Engineering a nanobody against a HicB-like antitoxin domain

The starting design is a 126-residue nanobody modelled against a HicB-like antitoxin domain-containing protein from the Terrabacteria group.

Target sequence: MKNKYWVVYINEDDSDWVNVTFPDIPGLKSCGVGIDDARKMVKEALEYAISLDFNNCKSIKMSDKSKIIEEYPNGLIEVMEAGV

Starting nanobody: QVQLVESGGGLVQAGDSLRLSCAASGRTPSIFAYAWFRQAPGKEREFVAAIDTSDGSTYYADSVRGRFTISKDNAKNTVNLRMNSLKSEDTAIYYCAAGRSFFEMGSYKESQYNYWGQGTQVTVSS

Modelled complex:
Amino acid sequence: MKNKYWVVYINEDDSDWVNVTFPDIPGLKSCGVGIDDARKMVKEALEYAISLDFNNCKSIKMSDKSKIIEEYPNGLIEVMEAGV
Amino acid sequence: QVQLVESGGGLVQAGDSLRLSCAASGRTPSIFAYAWFRQAPGKEREFVAAIDTSDGSTYYADSVRGRFTISKDNAKNTVNLRMNSLKSEDTAIYYCAAGRSFFEMGSYKESQYNYWGQGTQVTVSS
Repeated sequence: MKNKYWVVYINEDDSDWVNVTFPDIPGLKSCGVGIDDARKMVKEALEYAISLDFNNCKSIKMSDKSKIIEEYPNGLIEVMEAGV
Repeated sequence: QVQLVESGGGLVQAGDSLRLSCAASGRTPSIFAYAWFRQAPGKEREFVAAIDTSDGSTYYADSVRGRFTISKDNAKNTVNLRMNSLKSEDTAIYYCAAGRSFFEMGSYKESQYNYWGQGTQVTVSS
């Protein structure tokens, strides 16, 4: 069964690097070279986290979007589906 | 593309200290994790230490906790491993590794790291 996760993309200063954070998975971080690579890295990172910590990842309740916007006012916010 | 080059290995006596350095080159401003692994003769490569560069969190194998310190020098773009109270059991090739993703529960796993150095030999004599 697949689950949904908040993902926030943040451009690094004057760089083509995109930093990725997962608001509801505090031990997980990623990055990519541009947004397309970053989205690819997000999928890999989520699948890795689920493989290591299946029960916690499957039970995550998504935070309110307004809280995400407040914490990351300059981030691109997406929902990513991952799992089995 | 990231290149990692280790330095600082050598021959020391038990009880001595040694400092390893890992220089990262290439376009890598957003690597989130660096780690040291080591491989003793006839053994599998094992985790030593990792650092999450976004918040400075550090992780250590039980065998080195309290003796080894991993740190990041952002100005020089190097990762250092200070090794104190060295024992003959610490004799190994030490590898620097880096990852574009980091999950703390996987900090000890080789599969978390995308880039690897060639290794530097550390030999601790009795």

Numbering is sequential along each chain, with no antibody scheme. The nanobody's CDR3 loop lies along target residues Gly27 to Cys31, pairing backbone with backbone, and its Phe103 nestles between that stretch and the helix bearing target Tyr48, Ala49 and Leu52. CDR1 rests by target Trp17, while CDR2 surrounds target Lys29 with polar side chains.

All structures and binding outcomes here come from computation, not measurement. Each round compares a set of nanobody replacements with the parent, the best design so far.

Round 1 makes p.Arg27Gly, p.Phe32Tyr, p.Phe102Arg and p.Ser111Ala. In the parent, Arg27 pairs with target Asp16, Phe32 and Phe102 meet the strand around target Lys29, and Ser111 hydrogen-bonds to target Tyr48. Predicted binding is weaker. The variant cannot be placed reliably on the target, so its contacts offer no explanation.

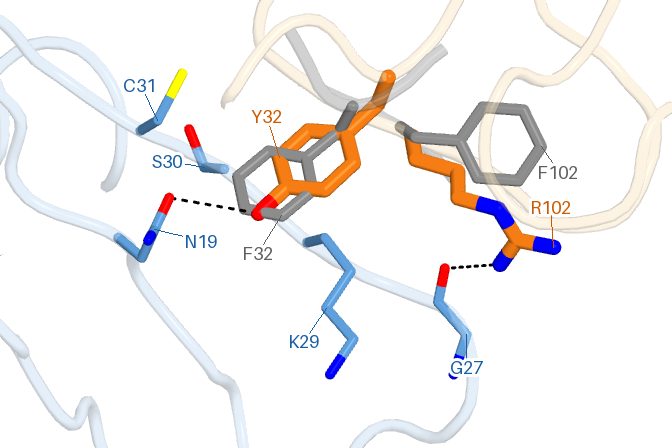
Replacements p.Phe32Tyr and p.Phe102Arg near target Lys29, Ser30 and Cys31, with old side chains gray, new ones orange and target residues blue. Throughout, dashed lines are the polar contacts of just the one model drawn; the text counts only contacts that most of the models share.

Round 2 combines p.Arg27Lys, p.Pro29Ala, p.Ser54Lys and p.Gly106Ser. The first three positions touch target Asp16, Trp17 and Lys29, respectively, and Gly106 grazes the helix. The set is predicted to diminish binding greatly. No dependable geometry emerges, though a lysine beside target Lys29 could bring like charges together.

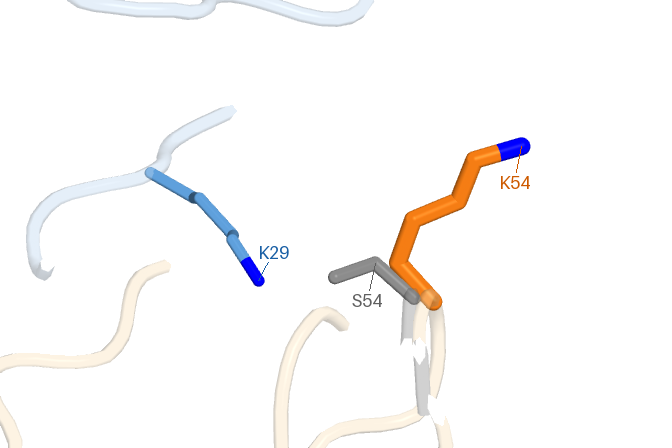
Replacement p.Ser54Lys beside target Lys29, overlaid on the parent's pose.

Round 3 introduces p.Thr28Ser, p.Arg100Ile, p.Phe102Leu and p.Phe103Leu. Thr28 skims target Trp17, Arg100 forms a salt bridge with target Asp37, and the phenylalanines lie along the target strand. The variant is expected to be a much weaker binder. Its placement is uncertain, but losing a charge and aromatic surface together could undermine CDR3.

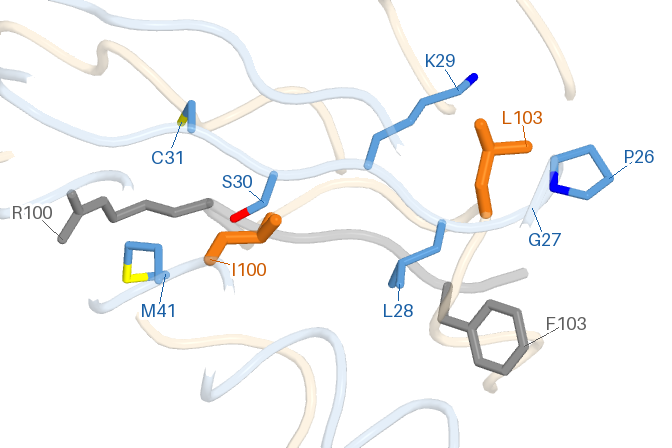
Replacements p.Arg100Ile and p.Phe103Leu on the parent's pose, with target Pro26 to Cys31 and Met41.

Round 4 tests p.Arg27Pro, p.Pro29Leu, p.Phe103Val and p.Glu104Asn. The old residues meet the target at Asp16, Trp17, the pocket around Ala49 and the Gly27 backbone, in that order. Predicted binding is far weaker, and the model settles on no clear arrangement. Valine may be too short for the pocket, although any of the replacements could contribute.

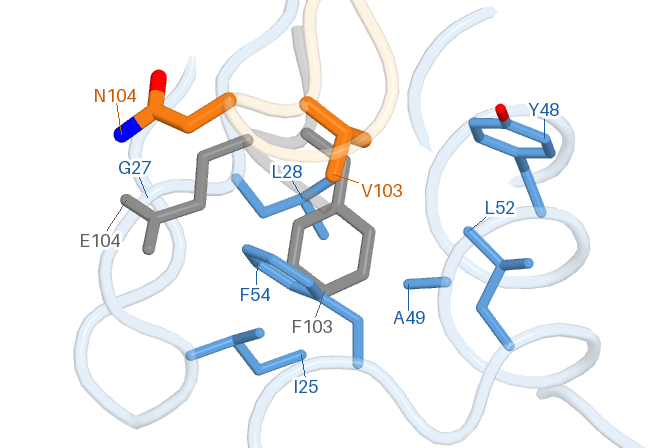
Replacements p.Phe103Val and p.Glu104Asn near target Gly27, Leu28, Ala49 and Leu52.

Round 5 brings p.Phe32Tyr, p.Asp52Tyr, p.Phe103Met and p.Ser111Met. Phe32 leans on the target strand, Asp52 pairs with target Lys29, Phe103 fills the pocket, and Ser111 bonds to target Tyr48. The combination is predicted to destabilize the complex. New contacts cannot be trusted, but tyrosine lacks the charge for the Asp52 salt bridge, a plausible cost.

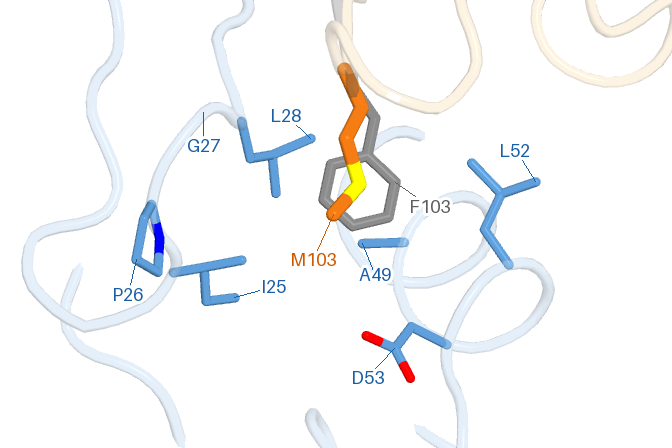
Replacement p.Phe103Met among target Ile25, Leu28, Ala49, Leu52 and Asp53.

Round 6 makes p.Pro29Arg, p.Phe32Leu, p.Ser54Asp and p.Met105Lys. Pro29 rests on target Trp17, Phe32 and Ser54 touch target Lys29, and Met105 lies against target Asp53. This variant is expected to be a stronger binder and becomes the parent. Asp54 now forms a salt bridge with target Lys29, and Lys105 with target Asp53. Arg29 and Leu32 preserve most of the earlier packing, although contacts with target Asn19 disappear and Arg100 releases target Cys31. Better charge pairing probably outweighs these losses, but no single replacement can take the credit.

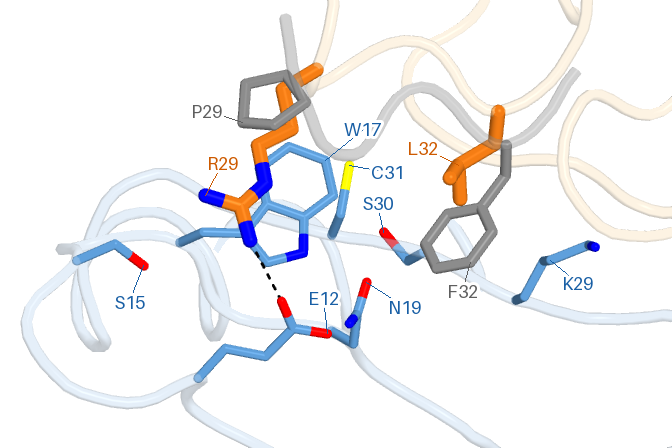
Replacements p.Phe32Leu and p.Pro29Arg with target Trp17, Asn19 and Lys29 to Cys31.

Round 7 pairs p.Arg100Tyr with p.Ser101Leu. Arg100 reaches target Asp37 and Met41, and Ser101 hydrogen-bonds to target Ser30. The pair is predicted to destabilize the complex severely. No reliable pose results, perhaps because the new side chains lack the charge and the small polar group that suit this surface.

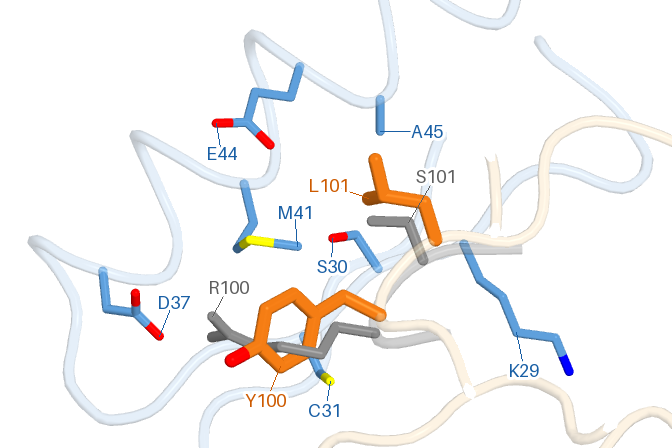
Replacements p.Ser101Leu and p.Arg100Tyr overlaid on the parent's pose, near target Ser30, Asp37 and Met41.

Round 8 tries p.Glu104Thr and p.Ser111Glu. Glu104 bonds through its backbone to target Gly27, while Ser111 now only brushes target Tyr48. Predicted binding is stronger, and both replacements are carried forward. Thr104 and Glu111 make the same contacts as their predecessors, which leaves the gain unexplained.

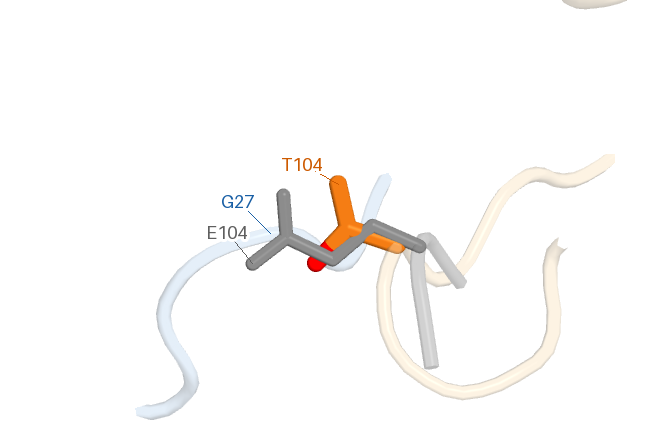
Replacement p.Glu104Thr beside target Gly27.

Round 9 makes p.Arg100Asn and p.Gly106Ala. Arg100 still engages target Asp37 and Met41, and in this parent the Gly106 backbone bonds to target Tyr48. A much weaker binder is expected. The variant's position is unresolved, but asparagine, short and neutral, is unlikely to stand in for arginine.

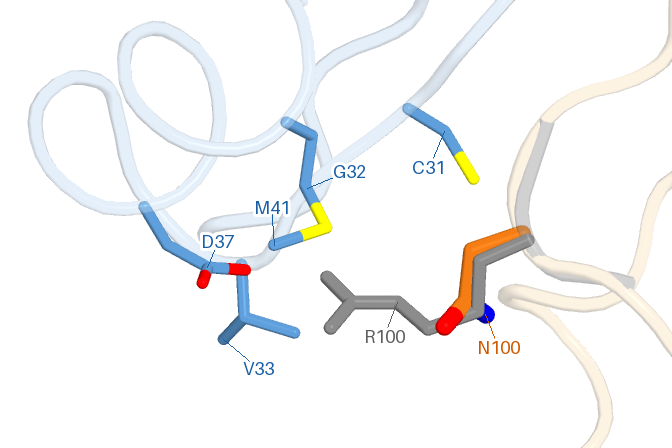
Replacement p.Arg100Asn near target Cys31, Asp37 and Met41.

Round 10 combines p.Ser30Thr and p.Gly106Val. Nanobody Ser30 sits against target Trp17, and Gly106 bonds to target Tyr48. These replacements are predicted to diminish binding sharply. Thr30 makes only glancing contacts, while Val106 presses on target Leu52 and Phe103 loses its hold on that residue. Added bulk at position 106 may disturb how CDR3 sits against the helix.

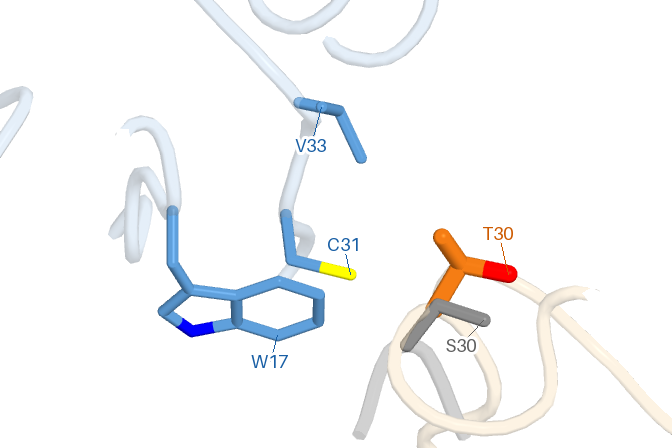
Replacement p.Ser30Thr with target Trp17, Cys31 and Val33.

Round 11 introduces p.Arg29Gly and p.Arg100Ser. In this parent, Arg29 pairs with target Asp13 and lies on target Trp17, much as Arg100 does with target Asp37 and Met41. Predicted binding is much weaker. Neither new residue keeps a consistent contact, and the nanobody shifts, suggesting that one or both arginines help anchor it.

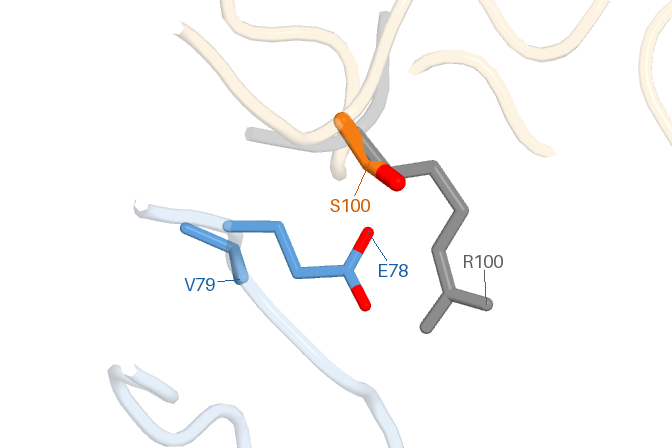
Replacement p.Arg100Ser with target Glu78 and Val79, the parent overlaid on the variant's pose.

Round 12 tests p.Arg27Lys, p.Ser30Arg, p.Asp52Ala and p.Lys105Arg. The old residues touch target Val33, Trp17, Lys29 and Asp53, respectively. The set is predicted to destabilize the complex greatly. Arg30 gains a salt bridge to target Asp37 and Arg105 keeps the one to target Asp53, but Lys27 and Ala52 disengage, and Arg29 parts from target Asp13. The new pairing apparently cannot repay those losses.

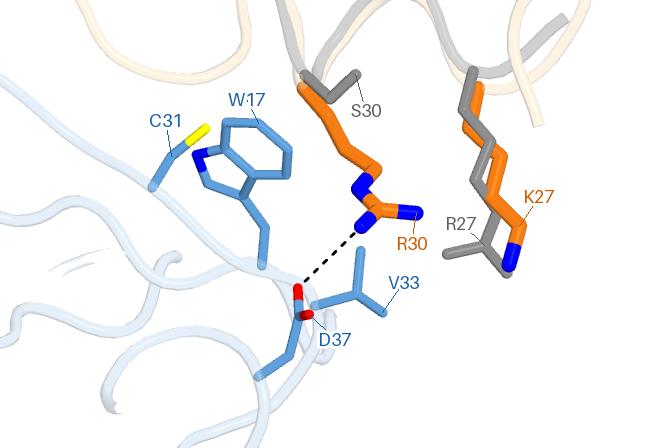
Replacements p.Ser30Arg and p.Arg27Lys near target Trp17, Val33 and Asp37.

Round 13 makes p.Arg29Pro, p.Phe103Tyr, p.Lys105Glu and p.Gln112Leu. Arg29 and Lys105 pair with target Asp13 and Asp53, Phe103 occupies the pocket, and Gln112 touches target Tyr48. The variant is expected to be a weaker binder. Tyr103 adds a hydrogen bond to target Asp53, and Pro29 and Leu112 retain packing, but both salt bridges vanish. Their loss, along with a negative Glu105 near target Asp53, is the likely cost.

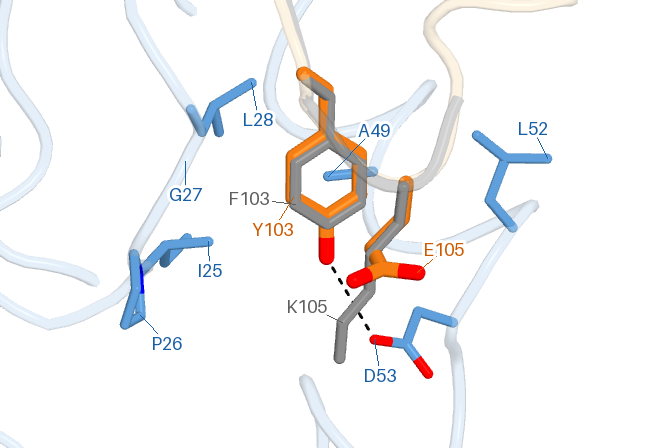
Replacements p.Phe103Tyr and p.Lys105Glu with target Leu28, Ala49, Leu52 and Asp53.

Round 14 pairs p.Ser30Leu with p.Phe103Tyr. Nanobody Ser30 touches target Trp17, and Phe103 lies among target Gly27, Leu28, Ala49, Leu52 and Asp53. The pair is predicted to boost binding, giving a new parent. Leu30 spreads over target Cys31, Gly32 and Val33, and Arg29 gains a backbone hydrogen bond with target Trp17. Tyr103 trades target Leu52 for Ile25 and hydrogen-bonds to target Asp53. Tyrosine seems suited to a greasy pocket with an acidic rim, yet it was not enough in round 13, and the leucine's nonpolar packing may matter as much.

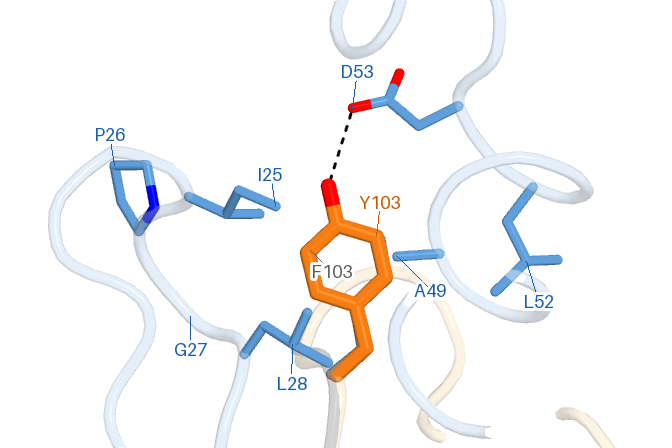
Replacement p.Phe103Tyr among target Ile25, Leu28, Ala49 and Asp53.

Round 15 brings p.Arg29His, p.Leu32Phe, p.Tyr103Phe and p.Lys105Gly. Arg29 engages target Asp13, Ser15 and Trp17, Leu32 covers the strand, and Tyr103 and Lys105 share target Asp53. Predicted binding is far weaker. Both phenylalanines still pack, but His29 keeps only its packing on target Trp17, and the bonds to target Asp53 are gone. Stripping polar contacts from both loops probably accounts for the drop.

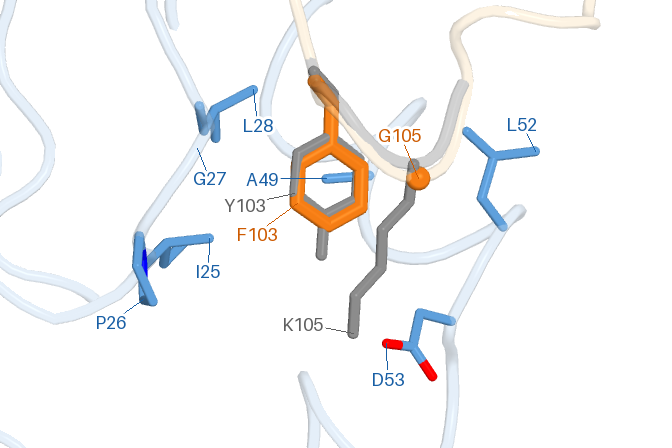
Replacements p.Tyr103Phe and p.Lys105Gly near target Ile25, Leu52 and Asp53.

Round 16 tries p.Arg27Met, p.Arg29Lys, p.Arg100Tyr and p.Phe102Glu. The arginines pair with target Asp16, Asp13 and Asp37, respectively, and Phe102 lies along target Lys29. The changes are predicted to diminish binding greatly. There is no trustworthy pose to inspect, though less positive charge would plausibly suit these acidic patches poorly.

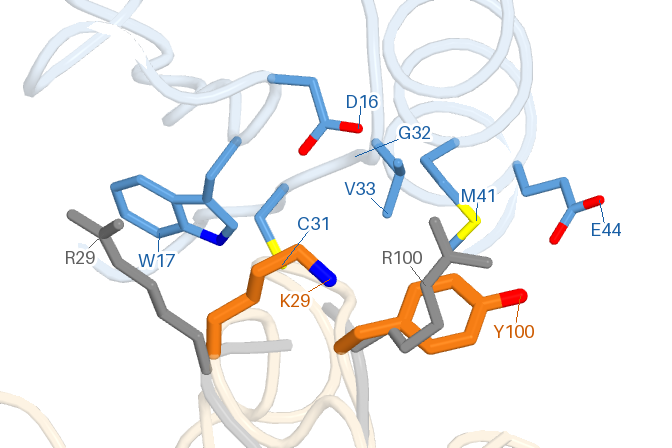
Replacements p.Arg100Tyr and p.Arg29Lys on the parent's pose, with target Asp16, Trp17, Cys31 and Met41.

Round 17 combines p.Arg29Thr and p.Gly106Val. Arg29 holds target Asp13, Ser15 and Trp17, while Gly106 lightly brushes target Tyr48 and Leu52. The result is expected to be a much weaker binder. Thr29 scarcely reaches target Trp17, Val106 leans on target Leu52, and Lys105 lets go of target Asp53. New hydrogen bonds to target Cys31, Tyr48 and Asn56 apparently fail to offset the lost salt bridges.

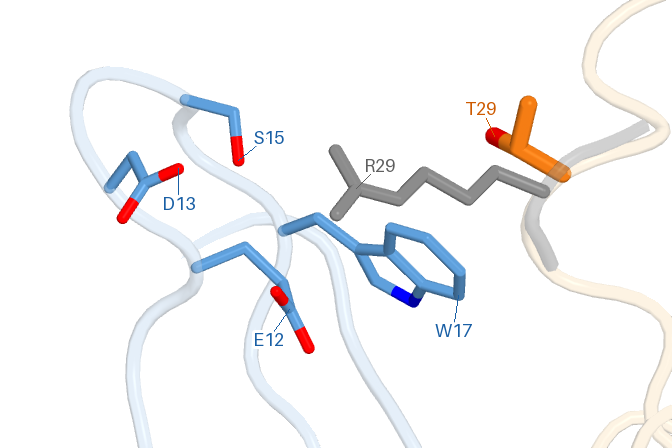
Replacement p.Arg29Thr near target Glu12, Asp13, Ser15 and Trp17.

The best design overall comes from round 14, and its predicted binding is far stronger than that of the start, with a confidently modelled interface. It carries p.Pro29Arg, p.Ser30Leu, p.Phe32Leu, p.Ser54Asp, p.Phe103Tyr, p.Glu104Thr, p.Met105Lys and p.Ser111Glu.

Final nanobody: QVQLVESGGGLVQAGDSLRLSCAASGRTRLILAYAWFRQAPGKEREFVAAIDTDDGSTYYADSVRGRFTISKDNAKNTVNLRMNSLKSEDTAIYYCAAGRSFYTKGSYKEEQYNYWGQGTQVTVSS

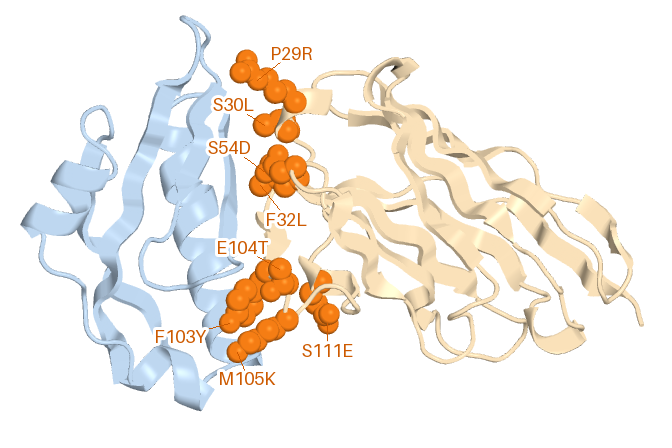
The whole final complex, with the target pale blue, the nanobody pale orange and side chains that differ from the start as orange spheres.

For this target, the predictions favor a CDR3 that pairs its backbone with the target at nanobody positions 100, 102 and 104. Along that stretch they favor a long, positive Arg100 toward target Asp37 and Met41, a small polar Ser101, and aromatic rings at 102 and 103. The best design has tyrosine at 103, where it can both fill the pocket and bond to target Asp53.

Around this core, the predictions favor complementary charges: nanobody Arg27 and Arg29 toward target Asp16 and Asp13, nanobody Asp52 and Asp54 around target Lys29, and nanobody Lys105 beside target Asp53. Leucines at nanobody positions 30 and 32 provide nonpolar cover for the target strand.

The predictions argue against replacing Arg100, adding a side chain at Gly106, putting nonaromatic residues at 102 or 103, and giving up established salt bridges for new contacts elsewhere. Because every round changes several residues together, these preferences are inferred from patterns across variants, and none is isolated by a single replacement.